The target is a DUF6879 family protein from an unclassified Streptomyces, possibly a single domain of it. Its binding site spans several strands and the neighboring helices and loops.

Target sequence: MAELVRSRRSSISRGVRMRRARIVSEPVSEYIKYEYDVTERHNVAAGEEVRWLPRRRAADLALPGADCWLIDQEIVIFNHIDGNGNWNPATGMEVRSDPATARMVDSAFESVGERAVPHTAYQPR

The starting minibinder has 64 residues and meets this site with an N-terminal strand, a loop and a helix.

Starting sequence: RVVLFQAYGSGPNQIDFSDDDDDDDDLSEEERVERRRRRPSEKVAEFEQRQAAAVLAVAAALLQ

All structures and binding outcomes here are computed predictions, with no experimental measurement behind them. Each variant edits the incumbent, the best binder so far.

In the starting binder, V3 rests on target F109, F47 on target W87, and L56 on target W69. How does V3I/F47L/L56F rate for predicted binding: helps, hurts or neutral?

Prediction: It hurts, and the starting design stays. I3 adds packing against target L70 and F56 reaches target M18, but L47 trades target W87 for Y31. Losing the aromatic pairing with W87 may outweigh the gains.

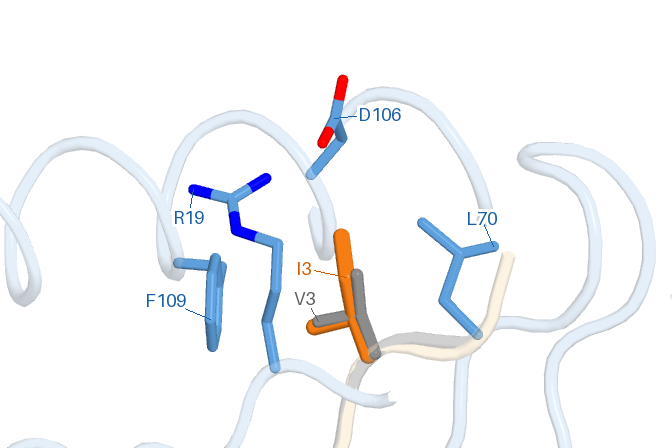
V3I is shown near target R19, L70 and F109, with the old side chain gray, the new one orange and target residues blue. Throughout, dashed lines are the polar contacts of just the one model drawn; the description keeps to bonds found in a majority of the models.

On the binder helix, R38 sits near the like-charged target R41, V44 contacts target Y31, Y34 and E35, and A53 has no lasting partner. Can you explain what R38Y/V44W/A53H does to modelled binding?

Prediction: It impairs binding and is discarded. Y38 finds no stable contact, H53 reaches target L4, and W44 keeps only target Y31. Tryptophan may be too bulky to settle against the target helix as valine does.

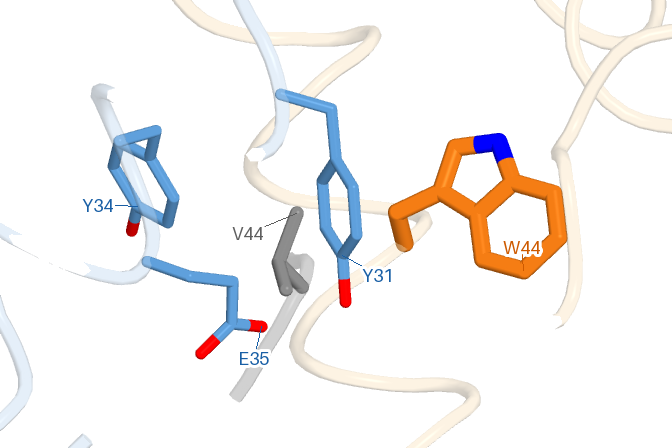
V44W is shown beside target Y31, Y34 and E35.

Binder A59 lies against target I71, E46 has no regular partner, and R38 neighbors target R41. Is the R38Y/E46R/A59P variant expected to bind more tightly than the incumbent?

Prediction: No, less tightly, so the incumbent stands. P59 still meets target I71, while Y38 and R46 engage nothing consistently. Proline lacks a backbone amide hydrogen and may disturb the helix.

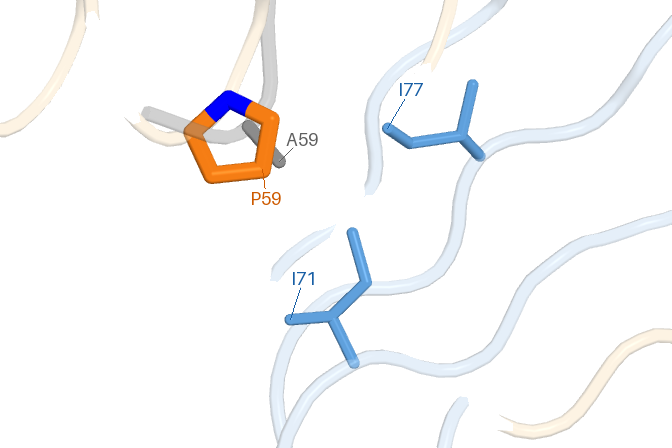
A59P is shown with target I71 and I77.

Binder L4, in the strand, contacts target M18, R20 and W69. From the helix, A52 also touches W69, and E42 forms a salt bridge with target R41. A basic question: what does L4F/E42L/A52Y do to predicted affinity?

Prediction: It reduces it sharply, and the edits are dropped. The binder cannot be placed reliably, so its contacts are unknown. Two new rings may crowd target W69, and leucine cannot keep the salt bridge.

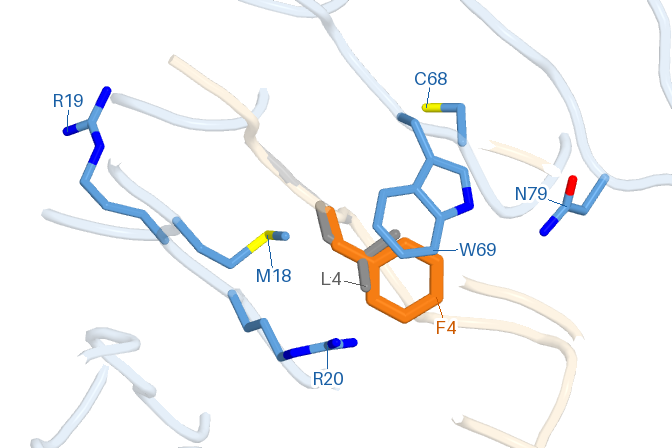
L4F is shown among target M18, R20 and W69.

Binder L4 again lies among target M18, R20 and W69, while P40 meets target Y34 and A45 meets target V38 and H42. Does L4T/P40N/A45L render the modelled binder less effective?

Prediction: No, more effective, and this variant becomes the incumbent. All three positions keep their packing partners, T4 adds a hydrogen bond to target R20, and N40 adds one to target Y34. Polar groups that preserve packing plausibly help, though the larger L45 may contribute too.

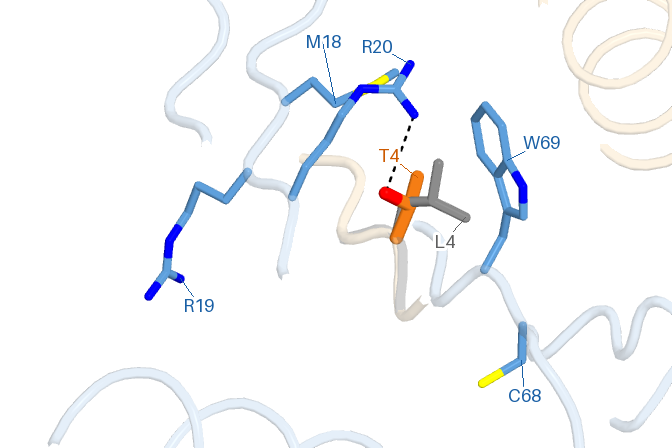
L4T is shown among target M18, R20 and W69.

Binder T4 now hydrogen-bonds to target R20, V44 lies on target Y31, Y34 and E35, and A59 touches target I71. Is T4N/V44W/A59F predicted to help, hurt or be neutral?

Prediction: It hurts greatly and is set aside. No dependable arrangement of the complex emerges. Crowding by two large aromatics on the helix's contact face is a possible cause, but their effect cannot be separated from that of T4N.

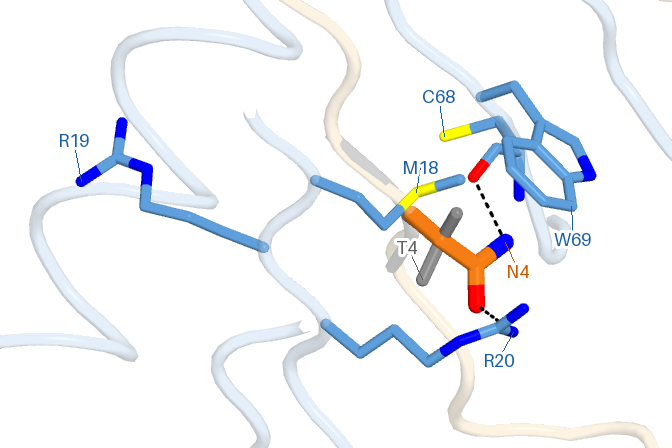
T4N is shown near target M18, R20 and W69.

Binder R1 and Y8 hydrogen-bond through their backbones to target D72 and D67, respectively, and N40 bonds to target Y34. What does R1K/Y8K/N40L do to computed binding?

Prediction: It impairs binding, leaving the incumbent in place. Both lysines keep the backbone bonds, but K1 lies near the positive target R19 and L40 only packs against target Y34. Binder E42 also loses its salt bridge to target R41. Repulsion and lost polar contacts may share responsibility.

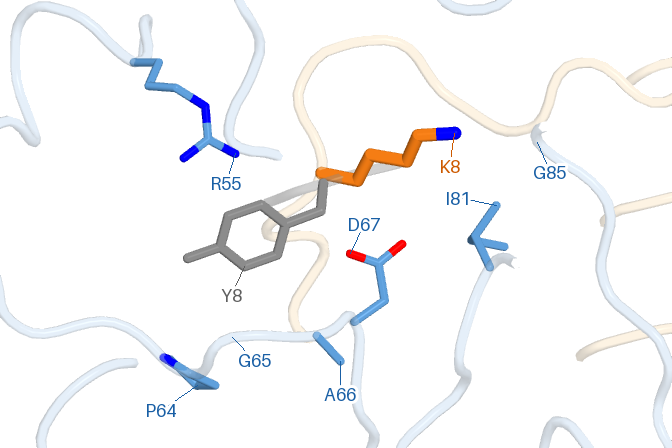
Y8K is shown near target R55, P64 and D67.

Binder V2 nestles among target V16, M18, W69 and I71, Q14 bonds to target N86 and W87, and N40 to target Y34. Is V2Y/Q14I/N40F predicted to bind more tightly than the incumbent?

Prediction: No, much less tightly, and it is discarded. Y2 loses target V16 and W69, and I14 disengages. F40 covers target E30, Y31 and Y34, which binder F17 gives up. Tyrosine probably fits the valine pocket poorly, while F40 seems merely to displace another ring.

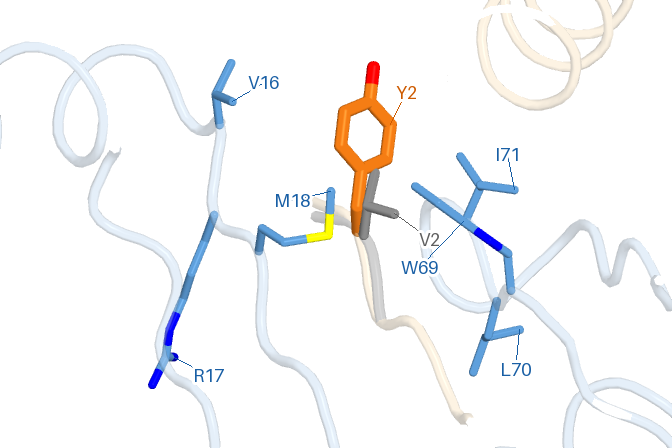
V2Y is shown among target V16, M18, W69 and I71.

Binder A7 touches target I23, N40 bonds to target Y34, E42 pairs with target R41, and L63 rests on target I75. Simply put, what does A7Y/N40V/E42Y/L63R do to expected affinity?

Prediction: It reduces it substantially, so the incumbent remains. Y7 reaches target L63, P64 and A66, but V40 loses the hydrogen bond, Y42 swaps the salt bridge for contact with target M1, and R63 leaves target I75. The helix's losses may outweigh the loop's new contacts.

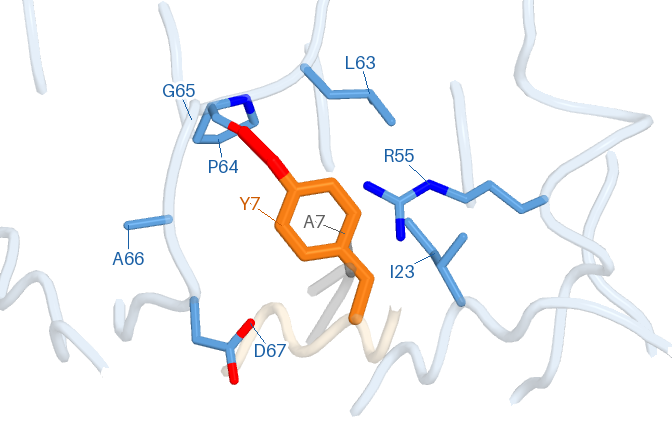
A7Y is shown near target I23, L63, P64 and A66.

Binder F5 fills a hydrophobic pocket of target I23, L63, P64, A108, F109 and V112. G9 grazes target I32, R37 meets target Y34, and V55 contacts target W69 and I77. Does F5I/G9S/R37L/V55R make predicted binding less effective?

Prediction: Yes, less effective, and the edits are dropped. I5 gains packing with target C68 but loses I23, L63 and V112, and R55 exchanges target I77 for N79. S9 bonds to target D67 and L37 adds target D37. Placing a charge at the hydrophobic position 55 may be costly.

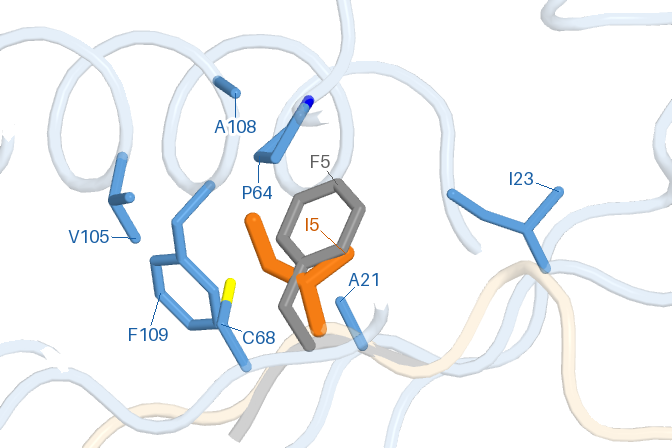
F5I is shown among target I23, P64, C68, A108 and F109.

Binder V3 touches target F109 beside the pocket holding F5, while Q14 bonds to target N86 and W87. How does V3M/F5V/Q14H rate in modelled binding: helpful, harmful or neutral?

Prediction: About neutral, and the incumbent is kept. V5 packs only against target F109, M3 spreads over target R19, L70 and F109, and H14 touches target N86 without the hydrogen bonds. Methionine may offset the smaller valine, or the phenylalanine ring may be dispensable.

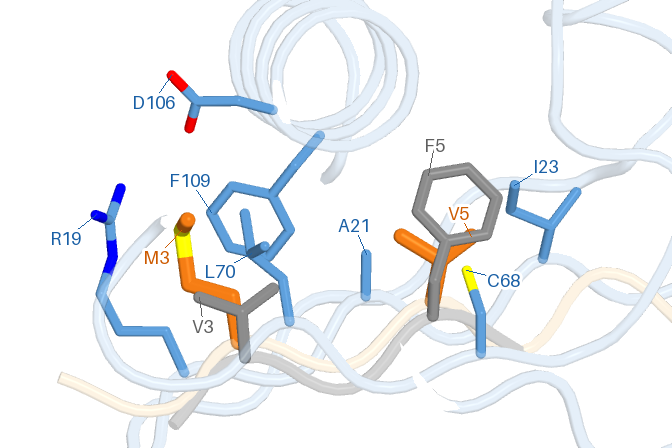
F5V and V3M are shown with target R19, C68, L70 and F109.

Binder Y8 bonds through its backbone to target D67, N40 bonds to target Y34, and E48 forms a salt bridge with target R22 and a hydrogen bond with target Y31. Can you explain the expected effect of Y8L/N40D/E48P on binding?

Prediction: It impairs binding severely and is rejected. The binder's position is too uncertain for contacts to be read. A mid-helix proline probably distorts the helix, besides removing the charge that pairs with target R22.

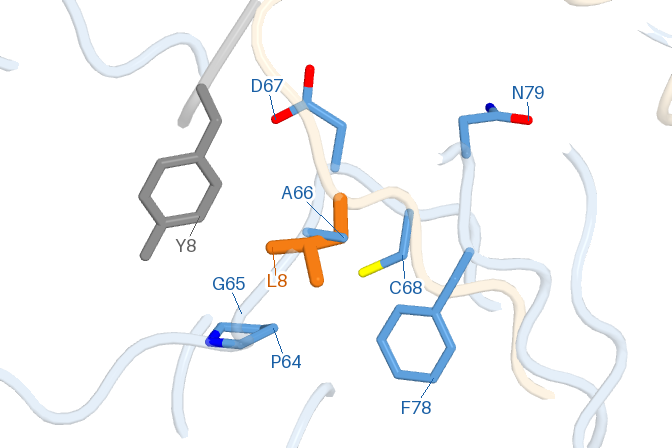
Y8L is shown near target P64, A66 and D67, with the variant laid onto the earlier design's pose.

Binder T4 contacts target M18, R20 and W69, F17 covers target E30, Y31 and Y34, and S41 only skims the target helix around Y34 and R41. Is T4A/F17L/S41A expected to bind more tightly than the incumbent?

Prediction: No, about as tightly, so nothing is carried forward. A4 loses target M18 and the hydrogen bond to target R20, but binder Q6 picks up a bond to R20, perhaps compensating. L17 keeps the same partners, and A41 remains marginal.

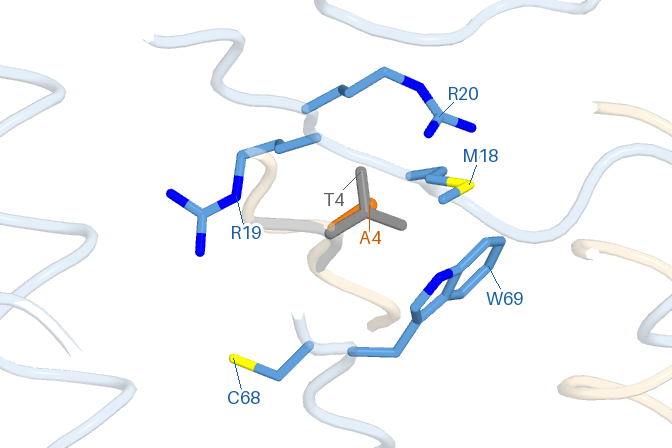
T4A is shown near target M18, R20 and W69.

Binder V3 and F5 share target F109 at the hydrophobic pocket. On the helix, R38 has no steady partner and S41 hardly reaches the target. Another basic question: what does V3S/F5L/R38E/S41I do to computed affinity?

Prediction: It raises it, giving a new incumbent. S3 hydrogen-bonds to target R19, and L5 contacts target I23, P64, C68 and V112. E38 takes over from binder E42 in the salt bridge with target R41, while I41 lies against target Y34, D37 and R41. Complementary charge and fuller helix packing are plausible reasons, though no edit is isolated.

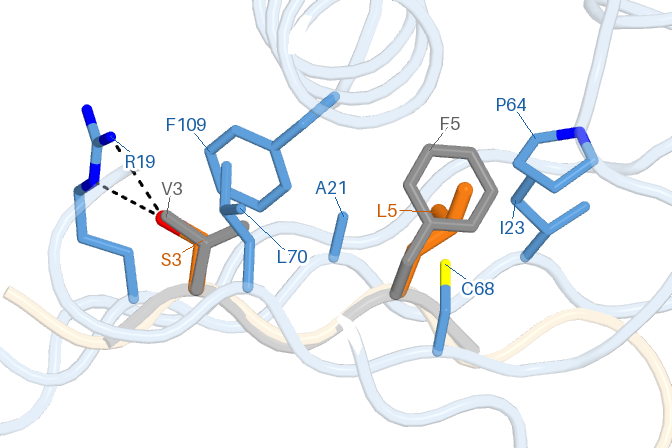
F5L and V3S are shown with target R19, I23, P64, C68 and F109.

In the binder loop, G9 bonds through its backbone to target D67, G11 brushes target Y31, and N13 bonds to target N84 and G85. Is G9D/G11K/N13A predicted to render the binder less effective?

Prediction: No, more effective, and these edits join the incumbent. D9 forms a salt bridge with target R55, hydrogen-bonds to target S25 and touches target V24 and I32. K11 rests on target Y31, and A13 keeps the backbone bond to target G85. Replacing glycines may both anchor and stiffen the loop.

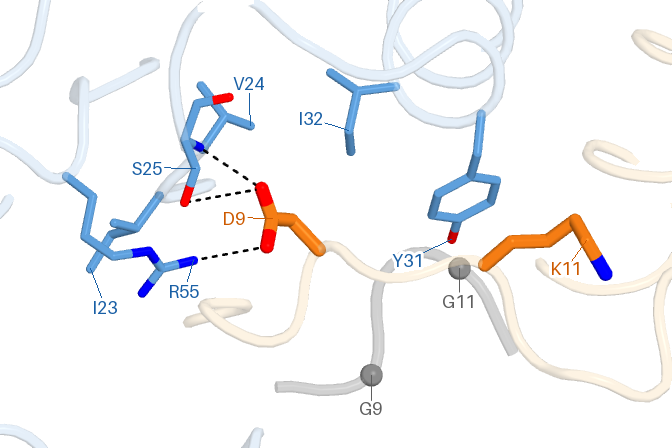
G9D and G11K are shown near target S25, Y31, I32 and R55, with the earlier binder laid onto this variant's pose.

Binder T4 now hydrogen-bonds to target C68 and W69, K11 touches target Y31, and I41 contacts target Y34, D37 and R41. Does T4A/K11P/I41S help, hurt or leave predicted binding alone?

Prediction: It hurts and is not kept. A4 loses the side-chain hydrogen bonds, P11 stays on target Y31, and S41 trades packing for a bond to target D37. Since T4A appears earlier in a neutral variant, the other edits are suspect, although threonine has different bonding partners here and may matter more.

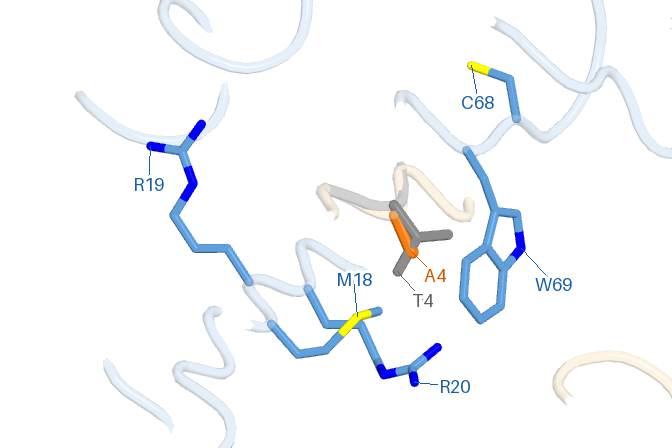
T4A is shown beside target R20, C68 and W69.

Binder L5 contacts target P64, A108 and V112, and Q6 bonds to target R20 and R22. A52 and A59 touch target W69 and I71, respectively. What does L5S/Q6S/A52D/A59G do to modelled binding?

Prediction: It impairs binding, and the incumbent holds. S5 loses the pocket packing, S6 loses the arginine bonds, and G59 scarcely reaches target I71. D52 gains a salt bridge with target R20 but sits near binder or target acidic position E48. The new charge pair probably cannot repay the lost packing.

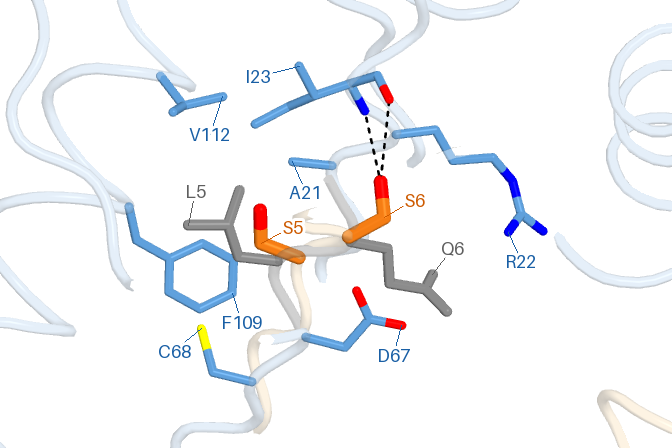
L5S and Q6S are shown near target R22, I23, C68 and V112.

Binder T4 bonds to target C68 and W69. Along the helix, Q51 meets target N79 and W87, A52 meets target W69, and V58 meets target I77 and M93. Is T4W/Q51M/A52V/V58Y predicted to bind more tightly than the incumbent?

Prediction: No, less tightly, and it is discarded. W4 keeps the strand pairing but loses threonine's hydrogen bonds. V52 stays on target W69, M51 loses target N79, and Y58 exchanges target I77 for V95. The added bulk may shift an already close fit.

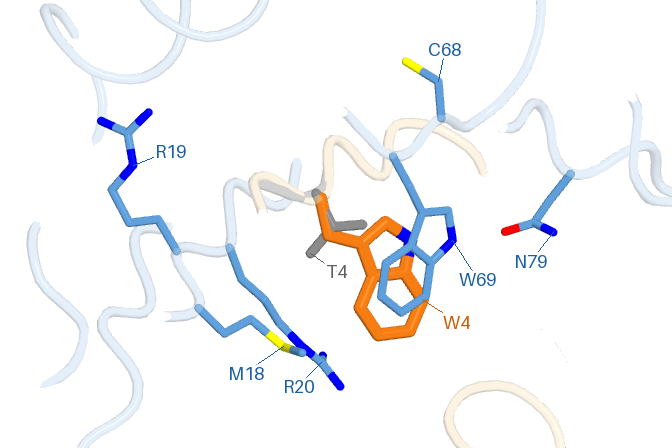
T4W is shown among target R20, C68, W69 and N79.

The best design overall combines L4T/P40N/A45L, V3S/F5L/R38E/S41I and G9D/G11K/N13A. It is predicted to bind far better than the starting design, with a confidently modelled interface.

Final sequence: RVSTLQAYDSKPAQIDFSDDDDDDDDLSEEERVERRRERNIEKVLEFEQRQAAAVLAVAAALLQ

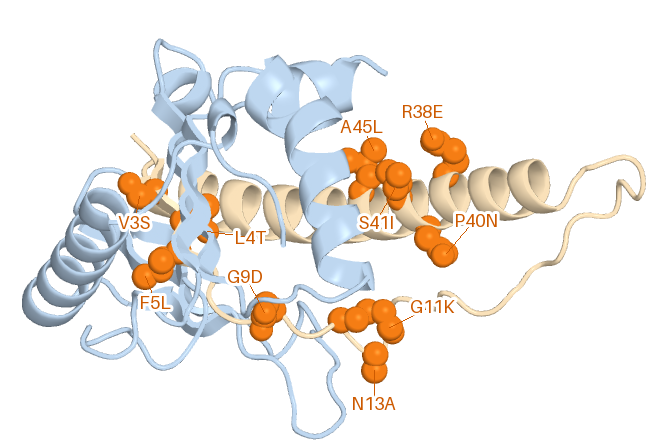
The whole final complex is shown with the target pale blue, the binder pale orange and side chains that differ from the start as orange spheres.

The predictions favor a binder whose residues 2 to 6 pair through the backbone with target R17 to I23 on one side and target C68 and L70 on the other. Side-chain preferences are inferred from grouped edits. In the strand, they point to valine at 2, serine at 3, a compact hydrogen-bonding threonine at 4, a hydrophobic residue such as leucine at 5, and glutamine at 6 to reach target R20 and R22. In the loop, they favor aspartate at 9 for target R55 and S25, lysine at 11 against target Y31, and a hydrophobic residue at 17.

On the binder helix, the predictions favor an acid at 38 facing target R41, asparagine at 40 for target Y34, aliphatic side chains at 41, 44 and 45, and glutamate at 48 for target R22. Small or aliphatic residues at 52, 55, 58, 59 and 63 suit the target's hydrophobic strand surface. They disfavor proline at 48 or 59, large aromatics at 2, 4, 44, 52 or 59, and exchanging hydrophobic packing at 5, 41, 55 or 63 for serine or a charge.